# Fitting a helical minibinder to a PDZ domain

The starting design is a 93-residue minibinder that lays two helices against a PDZ domain-containing protein from Dorylaimia, possibly just one domain of it.

Target sequence: MSTTETVTVRMSRSDPSTIWGFRLHGGKEFSTPLVISKVTERSLSERAGLKEGDQVVSISGRSAASMFHKEAQEAIFACGDNVELVVQRY

Starting binder: SKEREEALEILSELYDEIYEKAQEFLEKIKAQGPSKKSRKELDKFKEELKKEAEKKVRRRLKNFKKPSLIDIVLYYLEEYIDNFYWIFQQLLR

Predicted complex (target, then binder):
């Protein structure tokens, strides 16, 4: 029986111009789960342990279960220099 | 900061504009159905949206002390447009 793993990924940056290094796919307007579609090699996201295929469960304490893609990105942008992603990983 | 707030404002505004234009495009291609014409129109839709978004962002944020915020906003907007492009590609197979 396979199980999912819940992973908490915390990232910090010293400069708001530094990219986190992940791309999102999906969200409510696409009728698909909000998932990490790409993690840039040698990025803050890769170093923090984020992986392609991770399904986003929360963004800095906000549930992502019914978020539009645009809401998720706006929430990440609003977090400033400290982001916490809770993801489900298979 | 004030520049971060303004960047969030234009990001939110352009997300809404892109969503509305994508819904209009969706209705158009549902009426036309899959075809070579529809697939060409999809490619043009993507390119025009990206160009328009870049123009608006660079114009609104031209005086930013941190011009890298411009690149970050464009990064997010292009990702959003690409998400619509991929979904519409599947509908037009």
């Amino acid at each position: 029986m396979s199980t999912t793993e819940t992973v908490t990924v915390r990232m910090s940056r010293s400069d708001p111009s530094t990219i986190w290094g992940f791309r999102l796919h999906g969200g409510k307007e696409f009728s698909t789960p909000l998932v990490i579609s790409k993690v840039t090699e040698r990025s803050l996201s890769e170093r923090a342990g984020l992986k392609e295929g991770d399904q986003v469960v929360s963004i800095s304490g906000r549930s992502a279960a019914s978020m539009f893609h645009k809401e998720a990105q706006e929430a990440i942008f609003a977090c400033g220099d400290n982001v916490e992603l809770v993801v489900q990983r298979y | 900061s004030k520049e971060r707030e303004e960047a969030l404002e234009i990001l939110s505004e352009l997300y809404d504009e892109i969503y509305e234009k994508a819904q209009e495009f969706l209705e158009k291609i549902k009426a036309q159905g899959p075809s070579k014409k529809s697939r060409k129109e999809l490619d043009k839709f993507k390119e025009e949206l990206k160009k328009e978004a870049e123009k608006k962002v660079r114009r609104r944020l031209k005086n930013f002390k941190k011009p890298s915020l411009i690149d970050i906003v464009l990064y997010y907007l292009e990702e959003y447009i690409d998400n619509f492009y991929w979904i519409f590609q599947q509908l037009l197979r």

Binder helix 3 follows the groove between target strand F22–H25 and the target helix carrying H69, Q73 and F77. Binder helix 1 covers that same target helix, from K70 to F77. All structures and outcomes here come from computational prediction and scoring of the interface, not from measurement.

Each candidate is compared with its parent, the best design so far. Residues belong to the binder unless marked as the target's.

## Helix 1 and the edges of the groove

The first candidate carries L8F, in helix 1, where leucine rests against target E74 and F77. It is superior by the score and becomes the parent. Phenylalanine keeps the same partners, while A7 loses touch with target F77. The larger ring probably covers this patch more fully.

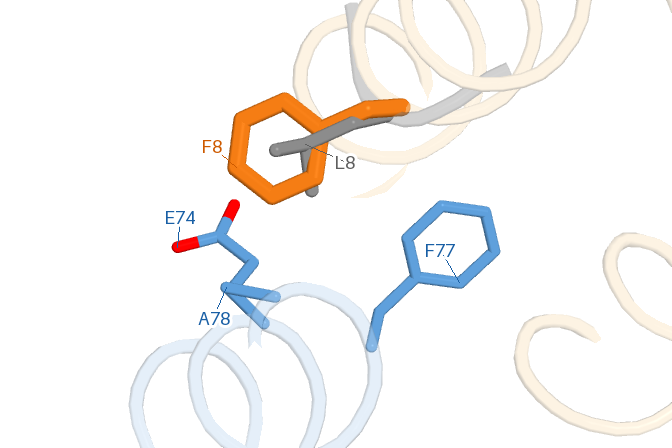
L8F beside target E74, F77 and A78, with the old side chain gray, the new one orange and target residues blue. These views use one predicted model apiece and draw its polar contacts as dashes; the text follows the consensus of the predictions, so the two can differ.

Next, Y15Q, E20K and F84W come together. In helix 1, Y15 lies against target K70, Q73 and E74, and E20 has no lasting contact; in helix 3, F84 meets target F30. The calculation strongly favors this candidate, and all three substitutions carry forward. Q15 hydrogen-bonds to target Q73, W84 spans target E29 and F30, and K20 stays off the interface. The backbones of Y75 and Y76 gain hydrogen bonds to target R23 and Q73, respectively. Better polar pairing and broader aromatic cover may both help, but their shares cannot be separated.

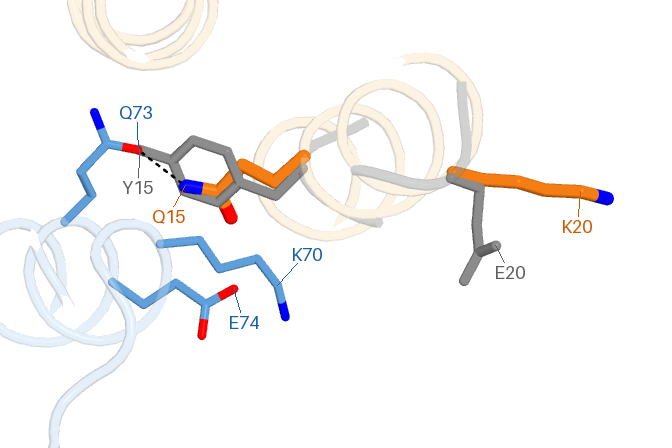
Y15Q and E20K, with target K70, Q73 and E74.

S68V replaces a serine near the start of helix 3 that hydrogen-bonds to S17 in a target loop. The candidate is far inferior by the score and is dropped. Valine still touches target S17 but has no hydroxyl, suggesting that a small polar residue suits this spot.

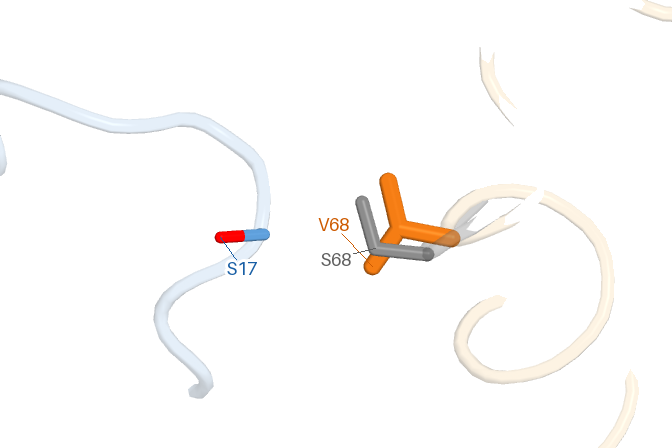
S68V next to target S17.

Another candidate combines S68A, E79P and W84F. S68 bonds to target S17, and W84 covers target E29 and F30. E79 sits in the groove, hydrogen-bonding to target H69, Q73 and the L24 backbone. The combination is heavily disfavored, so the parent stays. The prediction cannot place this binder reliably, leaving no new contacts to interpret. Proline is a plausible culprit because it disrupts helices, though it is not tested alone.

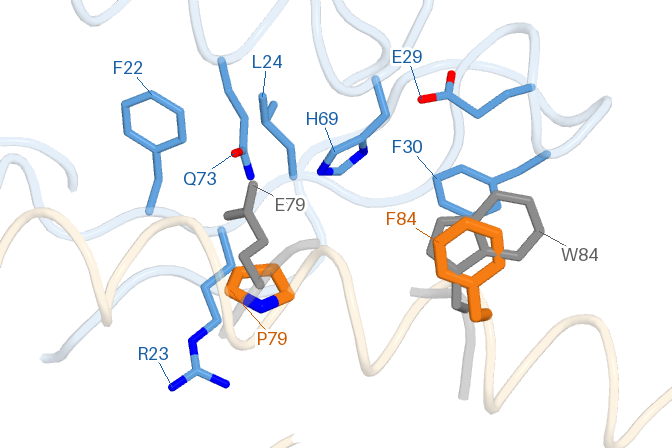
E79P and W84F, with target R23, L24, E29, F30, H69 and Q73.

## Target F77 and the strand across the groove

L11W enlarges a helix 1 leucine that leans on target F77. This candidate is predicted to bind much more weakly and is set aside. Tryptophan reaches target Q73 and E74 as well, but Y76 loses target F77 and N83 loses its hydrogen bond to target H25. The bulky ring seems to make its contacts at the expense of helix 3.

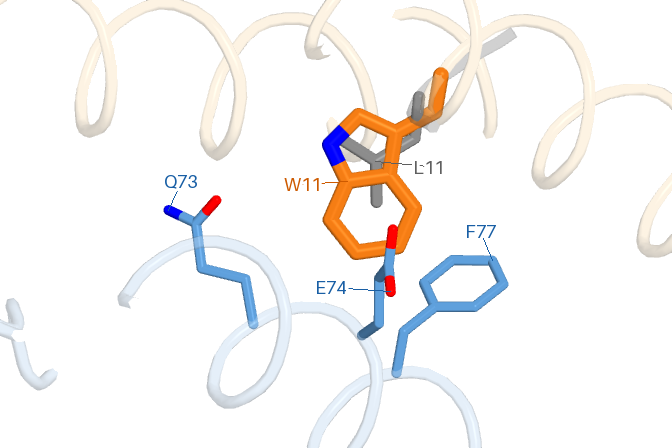
L11W against target Q73, E74 and F77.

F8M exchanges the ring lying on target E74 and F77 for a flexible hydrophobic chain. The score is essentially unchanged, and F8 stays. Methionine holds those contacts and adds target A78, so ample hydrophobic reach may matter more here than aromaticity.

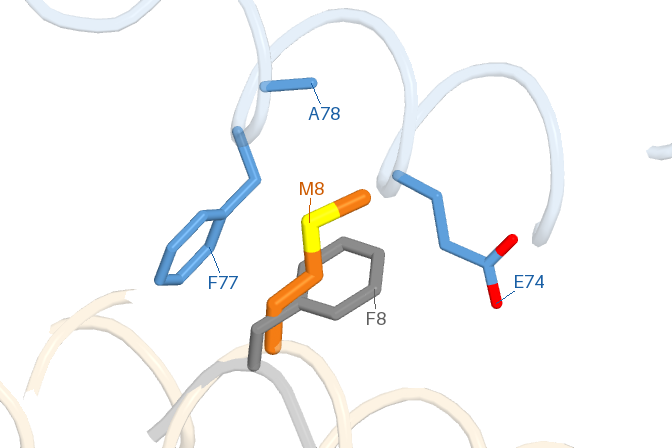
F8M with target E74, F77 and A78.

L69I, Y75K and N83S all fall in helix 3. L69 has no regular partner, while Y75 touches target I19 and R23 and bonds to the target F22 backbone. N83 hydrogen-bonds to target H25 and the backbone of target L24 and G26. The candidate scores as far inferior and is discarded. K75 makes no sustained contact, and S83 keeps only target F30. Losing the hold on the strand probably outweighs a new salt bridge from D82 to target R23, although no single substitution can be blamed.

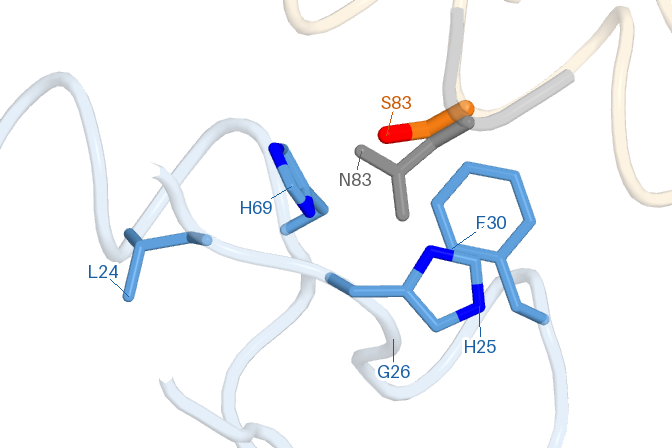
N83S among target L24, H25, G26, F30 and H69.

L11K puts a charge where leucine meets target F77. The calculation strongly disfavors it, and leucine remains. Lysine hydrogen-bonds to target Q73 but leaves target F77, and the bonds from S12 to target E74 and S68 to target S17 disappear. Taken with L11W, this suggests that the position needs a hydrophobic residue of moderate size.

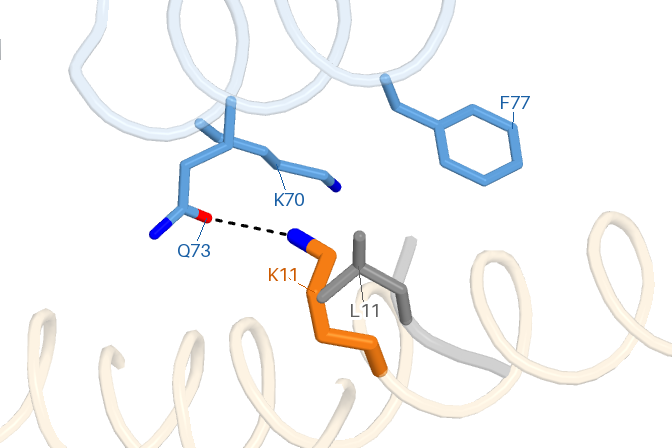
L11K near target K70, Q73 and F77.

Y76W alters a helix 3 ring seated against target Q73 and F77. Predicted binding is weaker, so tyrosine stays. Tryptophan reaches into the groove toward target F22, L24 and I76 but gives up target F77, and the Y75 backbone loses its bond to target R23. Filling the groove more deeply may unsettle the neighboring contacts.

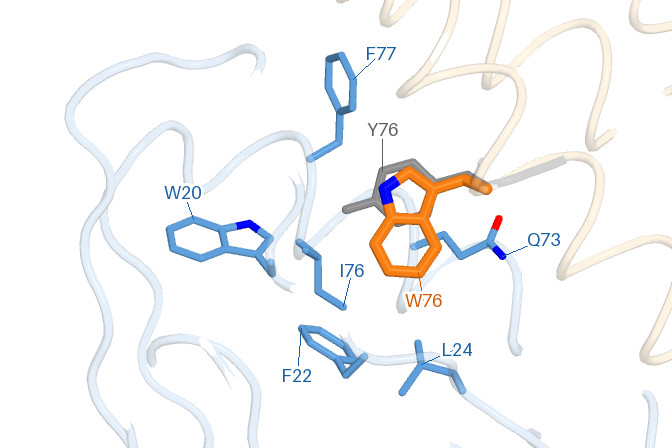
Y76W with target F22, L24, Q73, I76 and F77.

R4E reverses a charge in helix 1. Arginine lies on target F77 and bonds to its backbone, close to the similarly charged target R13. The candidate is inferior by the score and is not kept. Glutamate only grazes target P16 and F77. Arginine's reach and hydrogen bond appear to be worth more than relief from repulsion.

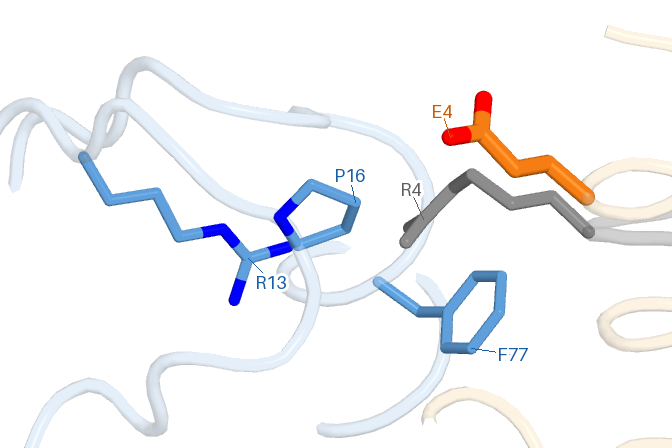
R4E near target R13, P16 and F77.

## The groove center and the surrounding surface

L11I, Y76F and E79P change the leucine on target F77, the tyrosine on target Q73 and F77, and the glutamate bonded to target L24, H69 and Q73. This candidate is strongly disfavored, leaving the parent in place. I11 and F76 retain their predecessors' partners, but P79 touches only target R23. Lost hydrogen bonds and a strained helix are the likely cost, though proline again comes with other substitutions.

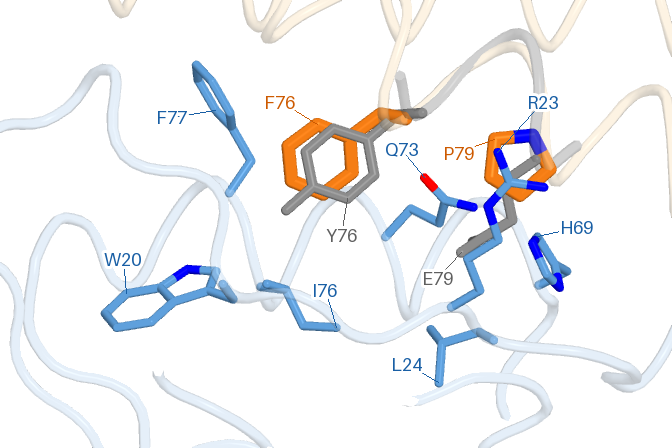
E79P and Y76F, with target R23, L24, H69, Q73, I76 and F77.

F8S, I72S and N83D follow. F8 covers target E74 and F77, I72 in helix 3 spans target S17 and F77, and N83 bonds to target L24, H25 and G26. Much weaker binding is predicted, and the candidate is dropped. S8 keeps only target F77, and S72 scarcely reaches the target. D83 gains a bond to target H69 but loses the one to the target L24 backbone, perhaps because aspartate lacks asparagine's donor group. Reduced hydrophobic cover could matter as much.

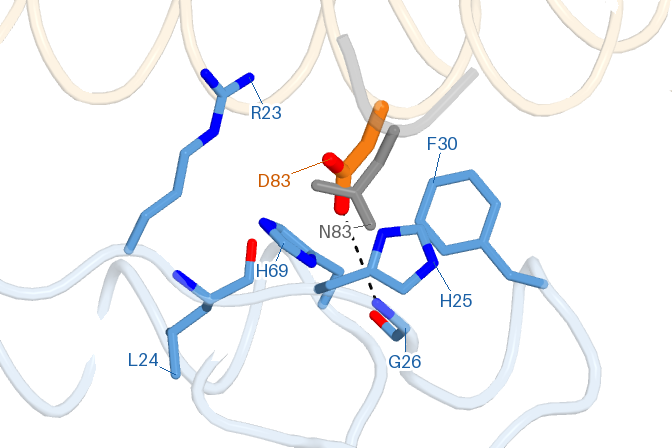
N83D beside target L24, H25, G26, F30 and H69.

E17V changes a helix 1 glutamate that has no persistent contact with the target. The candidate is far superior by the score and becomes the parent. Valine also stays off the interface. Elsewhere, Q15 gains a bond to the target K70 backbone, S68 now touches target S17 without a hydrogen bond, and I72 loses target S17. These shifts do not explain so large a gain.

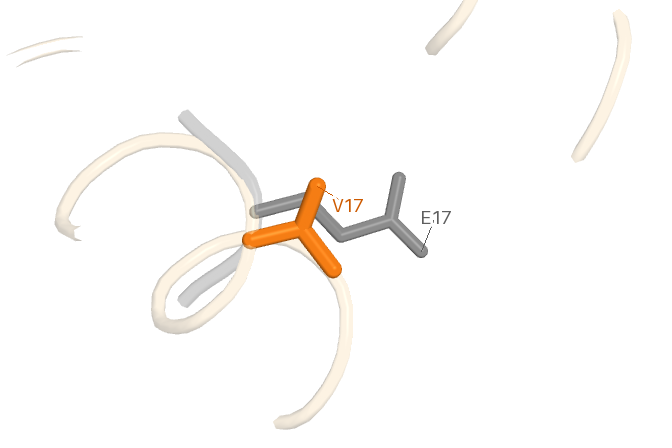
E17V, with no target residue near enough to draw.

E79N shortens and neutralizes the glutamate that bonds to target L24, H69 and Q73 and, in this parent, forms a salt bridge with target R23. The calculation disfavors it by a wide margin, and E79 stays. Asparagine still bonds to target L24 and Q73 but loses target H69 and the salt bridge. Glutamate's length and charge probably both count, consistent with the proline candidates.

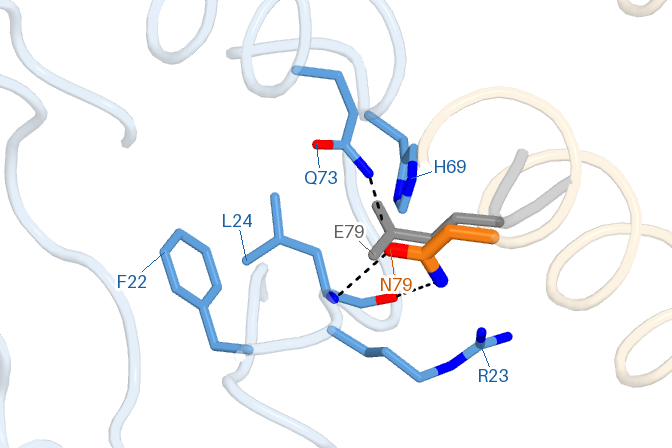
E79N among target R23, L24, H69 and Q73.

S68A, now on its own, removes the hydroxyl from the serine touching target S17. It is inferior by the score, so serine is retained. Alanine makes the same contact, and this parent has no hydrogen bond to target S17 to lose. Serine may instead stabilize the start of helix 3, which would also fit the valine result.

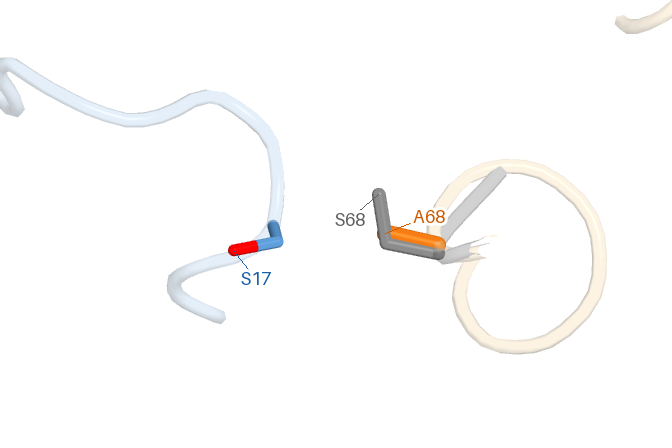
S68A next to target S17.

S12K, L69Y and I87Y lie around the rim. S12 hydrogen-bonds to target E74, L69 has no stable contact, and I87 rests on target F30. The candidate is predicted to bind more tightly, and all three substitutions are kept. K12 lies against target E74, Y69 brushes target P16, and Y87 stays on target F30. R4 and F8 also gain contact with target A78. A closer fit at the edges may be responsible, but no substitution can be credited alone.

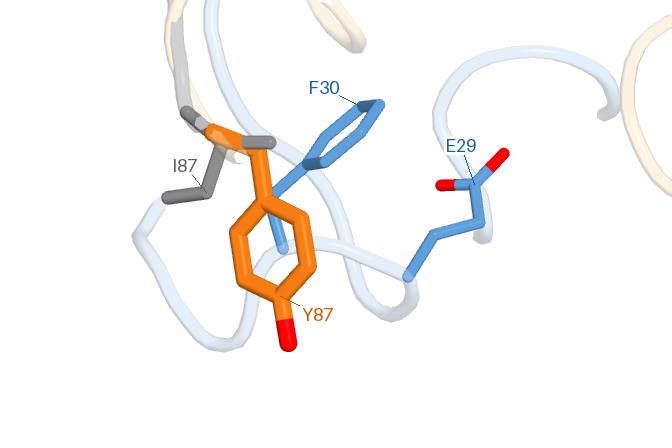
I87Y with target E29 and F30.

## The whole interface

The best design carries L8F, S12K, Y15Q, E17V, E20K, L69Y, F84W and I87Y. It is far superior to the start by the score, and its interface is predicted with confidence.

Final binder: SKEREEAFEILKELQDVIYKKAQEFLEKIKAQGPSKKSRKELDKFKEELKKEAEKKVRRRLKNFKKPSYIDIVLYYLEEYIDNWYWYFQQLLR

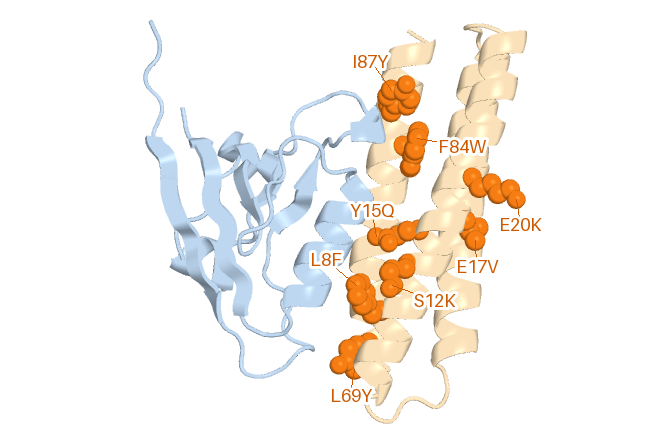
The final complex, with the target pale blue, the binder pale orange and side chains that differ from the start as orange spheres.

The predictions favor a polar center flanked by hydrophobic contacts. In the groove, they favor glutamate at 79, reaching target L24, H69 and Q73. Y75 and N83 bond to the target backbone and Q15 to target Q73, although these positions are changed only in combinations.

Around target F77, the calculation prefers arginine at 4, phenylalanine or methionine at 8, leucine at 11 and tyrosine over tryptophan at 76. Aromatic residues at 80, 84 and 87 surround target F30 in the best model. Serine is favored at 68, as is valine at 17, for reasons the contacts leave open.

The predictions argue against great bulk or charge at 11, glutamate at 4, nonpolar residues at 68, and asparagine or probably proline at 79. They also disfavor combinations that strip contacts from the target strand or from target F77, even when new contacts appear elsewhere.